Researcher: The nanobody covers a mostly helical surface of a carrier domain-containing protein from Actinomycetes, where exposed leucine and methionine side chains lie beside a run of glutamates.

The target is: MEHTTPDADTADLYGRAVATIADSLAKAMQVDAVTITENSRLFDELGLDSTTVLGLLMTIEEELGMEFDTDDLEQHHFETVGSLAALVREQAGEQAGA

The starting nanobody is: QVQLQESGGGLVQAGGSLRLSCAASGNSFSTINFGWYRQAPGKEREFVAAISTRGKRLYADSVKGRFTISRDNAKNTVYLQMNSLKPEDTAVYYCASLDVGYWGQGTQVTVSS

This is the structural model for those sequences.
Amino acid sequence: MEHTTPDADTADLYGRAVATIADSLAKAMQVDAVTITENSRLFDELGLDSTTVLGLLMTIEEELGMEFDTDDLEQHHFETVGSLAALVREQAGEQAGA
Amino acid sequence: QVQLQESGGGLVQAGGSLRLSCAASGNSFSTINFGWYRQAPGKEREFVAAISTRGKRLYADSVKGRFTISRDNAKNTVYLQMNSLKPEDTAVYYCASLDVGYWGQGTQVTVSS
Repeated sequence: MEHTTPDADTADLYGRAVATIADSLAKAMQVDAVTITENSRLFDELGLDSTTVLGLLMTIEEELGMEFDTDDLEQHHFETVGSLAALVREQAGEQAGA
Repeated sequence: QVQLQESGGGLVQAGGSLRLSCAASGNSFSTINFGWYRQAPGKEREFVAAISTRGKRLYADSVKGRFTISRDNAKNTVYLQMNSLKPEDTAVYYCASLDVGYWGQGTQVTVSS
């Protein structure tokens, strides 16, 4: 079956972002990461506020080796885990060699 | 369980300086992102500064160039150096552990003109 390498999965940056976000939130909330999916709502379901979202952004930058463009951050990027992961893919993966 | 306790607040004249401290208890200090927030009377709590586990720092536009966040992992302490203080900086300042969502009880900073 397939073998995955870190560099070969640039096209899967979305999936890596989902996993990073889920792991960070699971630790913060003391829940199993499997209960957090790409459709989980950051504020309504997971109880984040604008304050704790900032810690999440810092963790994403450090774990995935990217920097957010702060001028382009908007409220809709934080609706779900998937919305934020899509933003990560867009800002970090522009040169994906897919 | 992380306990956070702020200190260093007080009354200061405009243009002055204060340094806030946030003592954290627990063994996971070096693995936690920290932030400072403030809440003025009648307003919502607002972001001031954050520092990552690796020392990256982020500031609200209203305090850039005047405030400096730092951390000392050996002392389990986060600092906020506040220079060139303005009356608009008057607020209760809270330390927060961003990863686990714990907050201190706050320390009052009052800047008189």

How do they meet?

Modeller: Every structure and outcome here is a computed prediction, untested by experiment. With each chain numbered sequentially, the nanobody's framework residues Tyr37 and Trp103 rest on target Thr51, and Phe47 on target Leu54. CDR2 reaches the glutamates, while CDR1 and CDR3 touch the same helix. Each mutant is compared with the baseline, the best design so far.

Researcher: What about leucine in place of Tyr102, a CDR3 residue with no lasting target contact?

Modeller: Predicted affinity is about the same, and tyrosine stays. Leucine makes no lasting contact either, which probably explains it.

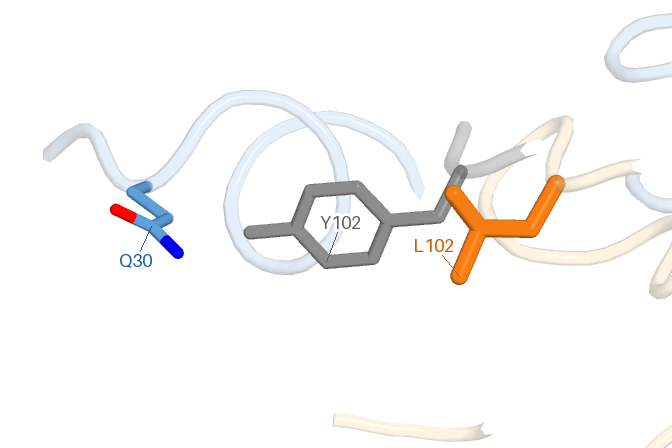
Leucine in place of Tyr102 near target Gln30, with the old side chain gray, the new one orange and the target blue. Throughout, dashed lines are the polar contacts of just the one model drawn; only those that persist from model to model count as bonds in the text.

Researcher: Lys56 in CDR2 forms a salt bridge with target Glu61. What does tyrosine do in its place?

Modeller: It is predicted to diminish binding, so lysine stays. No reliable pose emerges, though losing a positive charge beside acidic residues is a plausible cost.

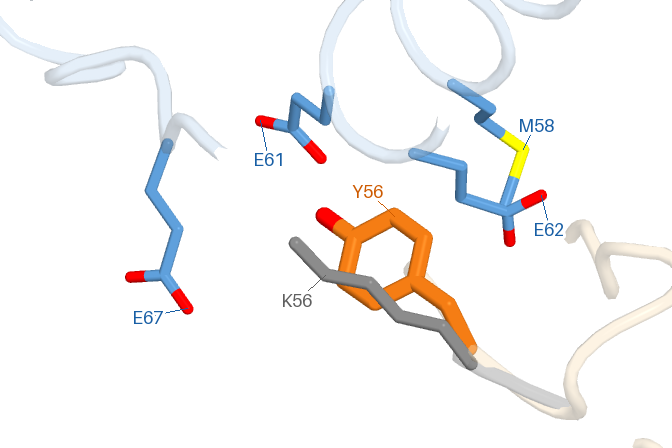
Tyrosine in place of Lys56, overlaid on the earlier pose near target Glu61 and Glu67.

Researcher: And tyrosine in place of Ser52, the CDR2 residue hydrogen-bonded to target Glu62?

Modeller: Predicted affinity rises, making this the baseline. Tyrosine lies against target Met58, Glu61 and Glu62 and hydrogen-bonds to Glu61, which loses its bridge to binder Lys56. Elsewhere, binder Thr53 gains a backbone bond to Glu62, and binder Leu98 and Val100 reach target Met58 and Ala28, respectively. A ring with a polar tip seems to suit this boundary between greasy and acidic surface.

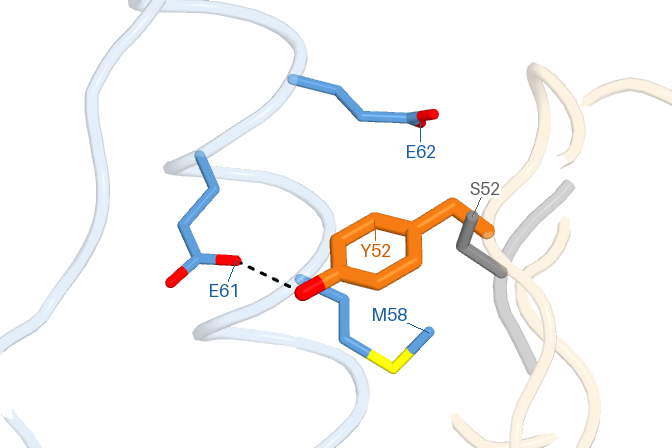
Tyrosine in place of Ser52, with target Met58, Glu61 and Glu62.

Researcher: Leu58 in CDR2 now only grazes target Leu54. What if valine takes its place?

Modeller: The predicted effect is negative, and leucine stays. Valine makes no steady contact, probably because it is too short.

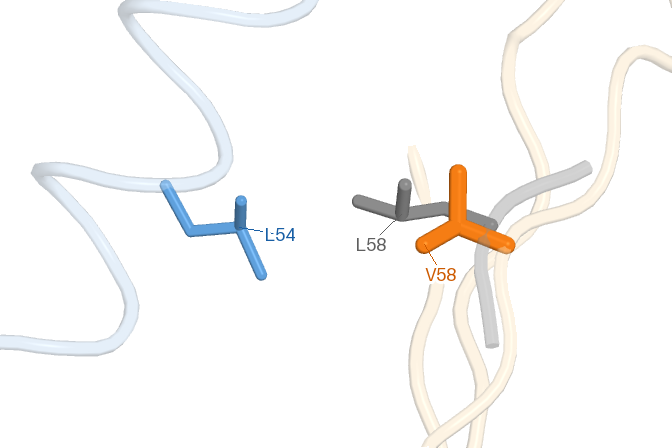
Valine in place of binder Leu58, with target Leu54.

Researcher: Asn33 in CDR1 touches target Met58 and hydrogen-bonds to target Thr59 and the Gly55 backbone. How does leucine fare in its place?

Modeller: Predicted affinity falls, so asparagine remains. Leucine rests on Gly55 and Met58 without either bond. Binder Asp99 also loses its bond to Thr59, and Val100 its contact with target Ala28. Packing alone apparently cannot replace the polar contacts.

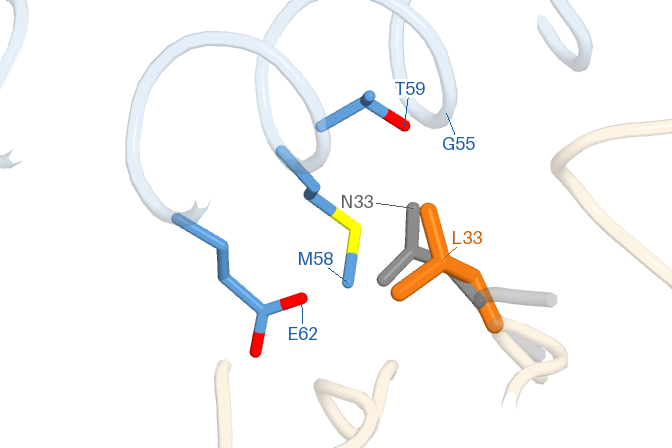
Leucine in place of Asn33, with target Gly55, Met58 and Thr59.

Researcher: What about tyrosine in place of Thr53 in CDR2, whose backbone and side chain both hydrogen-bond to target Glu62?

Modeller: That is predicted to diminish binding greatly, and threonine stays. The mutant cannot be placed confidently; perhaps the long side chain cannot reproduce threonine's close grip.

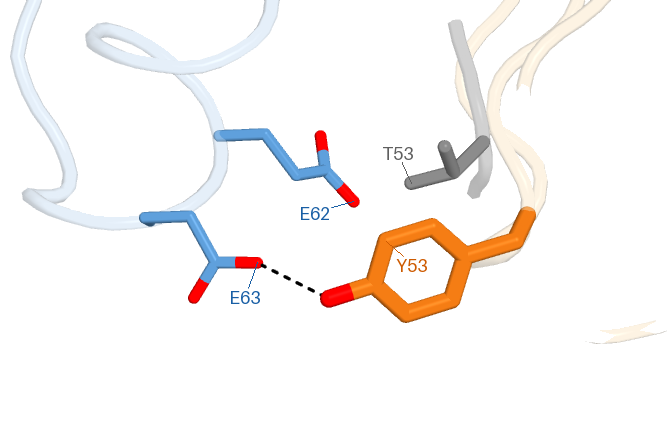
Tyrosine in place of Thr53, with target Glu62 and Glu63.

Researcher: Asp99 in CDR3 hydrogen-bonds to target Thr59. What happens with leucine in its place?

Modeller: The predicted effect is positive, and Leu99 joins the baseline. It nestles against target Ser24, Ala28, Gly55 and Leu56, while binder Thr53 gains packing against target Glu62. Covering that largely nonpolar patch seems to outweigh the losses: binder Asn33's bond to Gly55, and the packing of binder Arg54 and Val100.

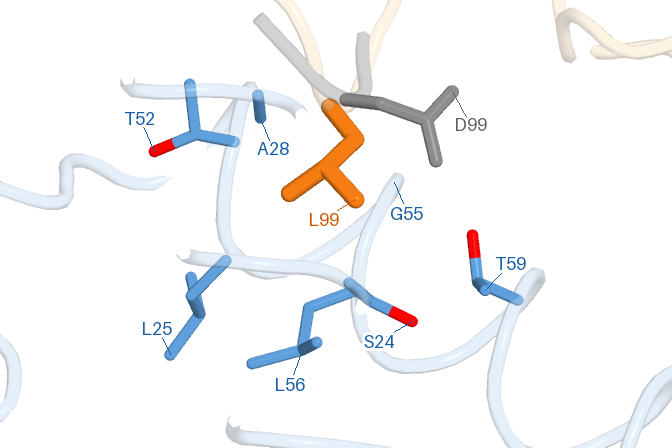
Leucine in place of Asp99, with target Ser24, Ala28, Gly55, Leu56 and Thr59.

Researcher: And tryptophan in place of binder Leu58, which brushes target Leu54 and Met58?

Modeller: Predicted affinity falls steeply, so leucine is retained. There is no dependable pose, but taken with valine, this suggests a space that suits leucine's size and shape.

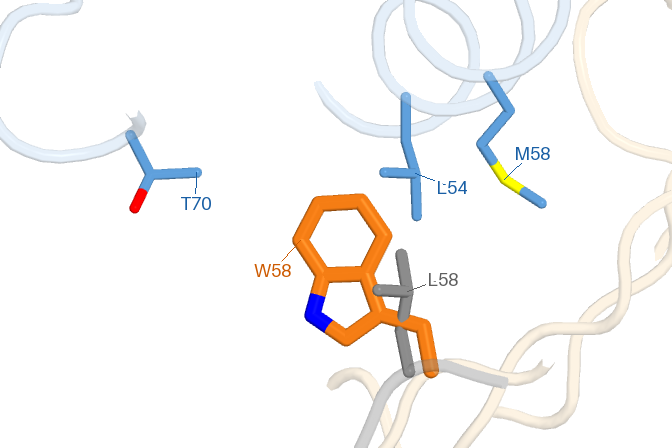
Tryptophan in place of binder Leu58, with target Leu54, Met58 and Thr70.

Researcher: Take two together: tyrosine in place of Lys56, now salt-bridged to target Glu67, and alanine in place of Leu99, which covers the patch around target Ala28.

Modeller: The predicted effect is strongly negative, and neither is kept. The pose is uncertain. Losing both a charge pair and nonpolar packing could explain it, but alanine's share cannot be separated.

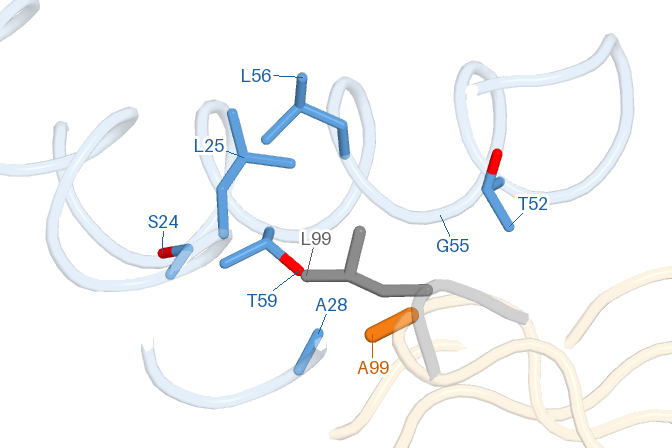
Alanine in place of Leu99, overlaid on the earlier pose near target Ser24, Ala28, Gly55 and Leu56.

Researcher: What about valine in place of Ala50, which touches target Met58 from CDR2, with leucine in place of Val100, which skims target Ala28 from CDR3?

Modeller: The pair is predicted to diminish binding sharply, and the baseline stands. Crowding by a larger side chain is possible, but with no trustworthy pose the cause stays open.

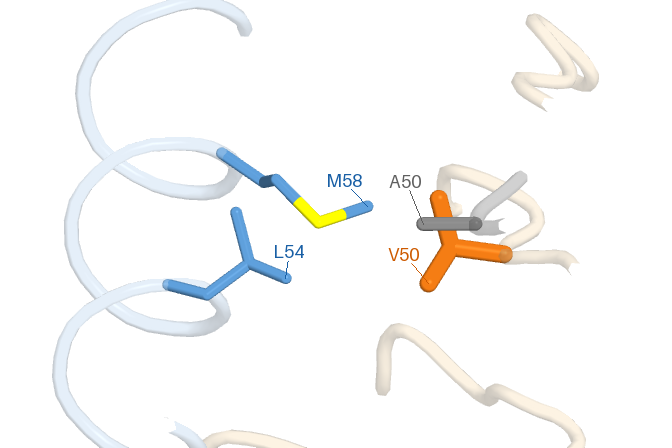
Valine in place of Ala50, with target Leu54 and Met58.

Researcher: The backbone of Arg54 in CDR2 hydrogen-bonds to target Glu62. What does histidine do in its place?

Modeller: Predicted affinity holds roughly level, and arginine stays. Histidine leans against Glu62 instead, suggesting that arginine's side chain is not essential.

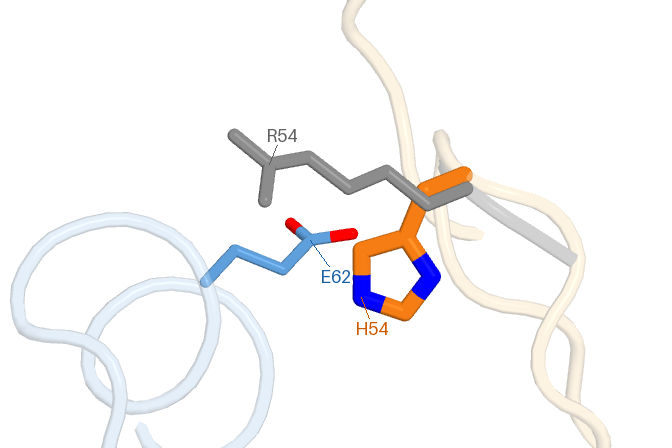
Histidine in place of Arg54, with target Glu62.

Researcher: How about histidine in place of Asn33, now just resting on target Met58, with glutamine in place of Val100, still skimming target Ala28?

Modeller: Together they are predicted to boost binding, and both enter the baseline. His33 contacts target Met58, Thr59 and Glu62, hydrogen-bonding to both the backbone and side chain of Thr59. Gln100 settles against Ala28, and packing against Glu62 passes from binder Thr53 to Arg54. Histidine's polar ring plausibly helps, though neither substitution can take sole credit.

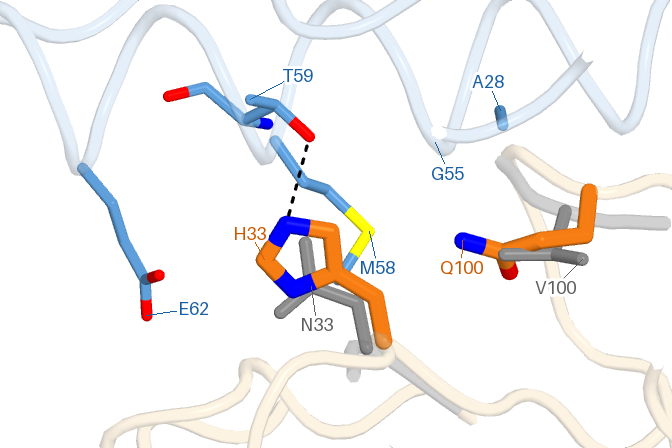
Histidine in place of Asn33 and glutamine in place of Val100, with target Ala28, Met58, Thr59 and Glu62.

Researcher: Binder Arg54 now holds target Glu62 through hydrogen bonds, packing and a salt bridge. What if proline takes its place?

Modeller: Predicted affinity falls a long way, so arginine remains. Proline makes no steady contact, and binder Thr53 loses its backbone bond to Glu62, although Lys56 regains its bridge to target Glu61. Since histidine is tolerated, the likely trouble is that proline, rigid and lacking a backbone NH, disturbs the loop.

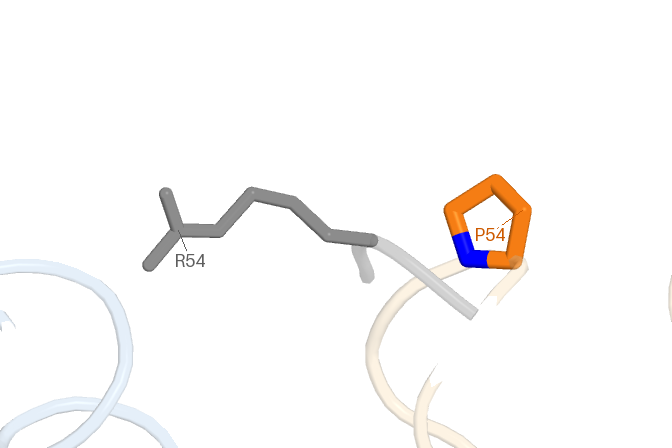
Proline in place of Arg54, with the old binder overlaid on the new pose.

Researcher: And phenylalanine in place of binder His33, with its packing and its hydrogen bonds to target Thr59?

Modeller: The predicted effect is strongly negative, and histidine stays. Phenylalanine touches the same target residues, Met58, Thr59 and Glu62, but forms no hydrogen bonds. As with leucine here, that points to a need for polar atoms.

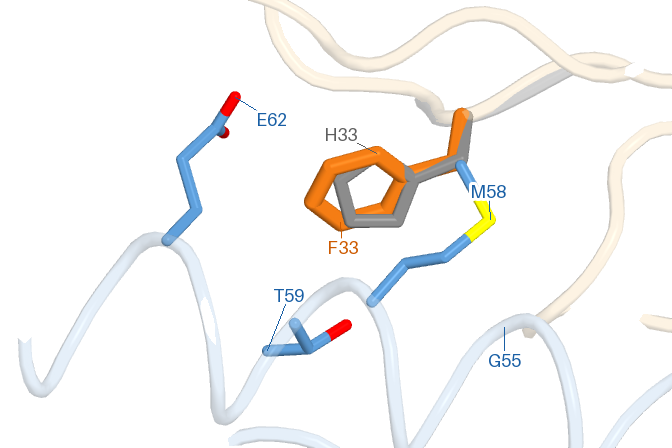
Phenylalanine in place of His33, with target Met58, Thr59 and Glu62.

Researcher: What about glycine in place of Ala50, which still touches target Met58?

Modeller: The predicted effect is about neutral, so alanine remains. The contact disappears, suggesting that it contributes little.

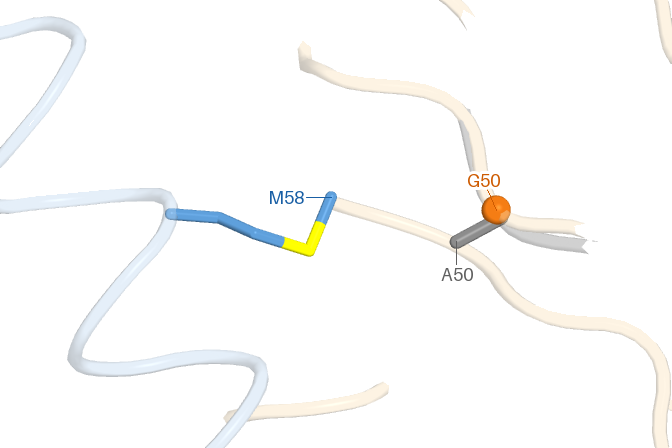
Glycine in place of Ala50, with target Met58.

Researcher: Binder Tyr52 lies against target Met58 and Glu62 and bonds to Glu61. How does asparagine do in its place?

Modeller: It is predicted to diminish binding, and tyrosine stays. Asparagine touches only Glu62. Binder Leu98 shifts from Met58 to target Gly55, and binder Arg54 loses its bond to the Glu62 backbone. New contacts from binder Thr53 and Lys56 apparently cannot make up for less coverage of Met58, consistent with tyrosine's advantage over serine.

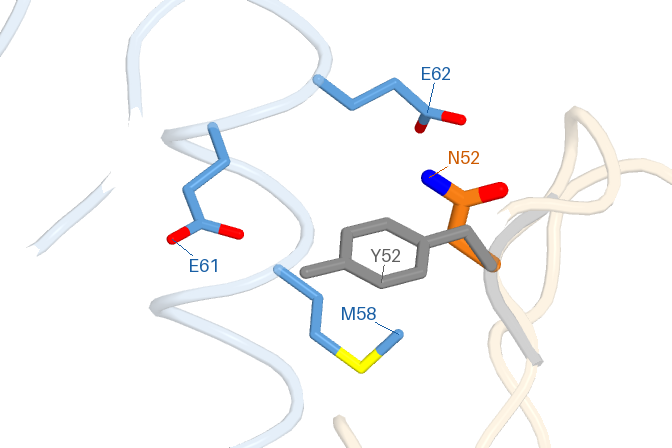
Asparagine in place of Tyr52, with target Met58, Glu61 and Glu62.

Researcher: And leucine in place of Thr53, still bonded to target Glu62 through backbone and side chain?

Modeller: Predicted affinity falls, so threonine is kept. Leucine loses both bonds and only brushes Glu62. With the tyrosine result, this suggests the position needs a small hydrogen-bond donor.

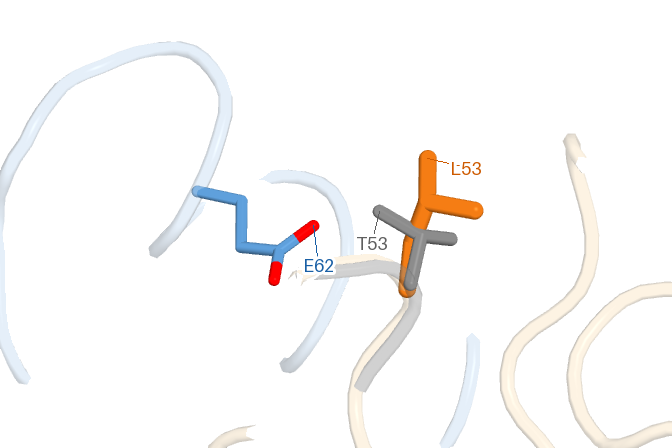
Leucine in place of Thr53, with target Glu62.

Researcher: Which design comes out best overall?

Modeller: The one carrying His33, Tyr52, Leu99 and Gln100. Its predicted affinity rises far above the starting design's, and its interface is modelled with confidence.

Its sequence is: QVQLQESGGGLVQAGGSLRLSCAASGNSFSTIHFGWYRQAPGKEREFVAAIYTRGKRLYADSVKGRFTISRDNAKNTVYLQMNSLKPEDTAVYYCASLLQGYWGQGTQVTVSS

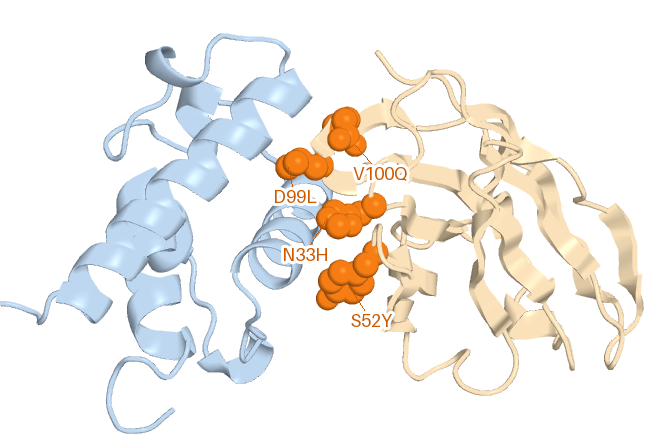
The final complex, with the target pale blue, the binder pale orange and the side chains that differ from the start as orange spheres.

Researcher: So what does this target want from a binder?

Modeller: The predictions favor nonpolar cover beside well-placed hydrogen bonds. The binder's framework aromatics cover target Thr51 and Leu54, its Leu98 covers Leu54 and Met58, and leucine suits position 99 better than aspartate, with Gln100 alongside on target Ala28. Rings that also hydrogen-bond are favored at binder positions 33 and 52: histidine for target Thr59, tyrosine for target Glu61. The acidic edge favors a small donor at 53 and lysine at 56.

The predictions argue against purely nonpolar side chains at 33, bulky ones at 53, small ones at 52, proline at 54, and shrinking or enlarging Leu58. They also disfavor enlarging 50 and 100 together, while leaving room for glycine at 50, histidine at 54 or leucine at 102.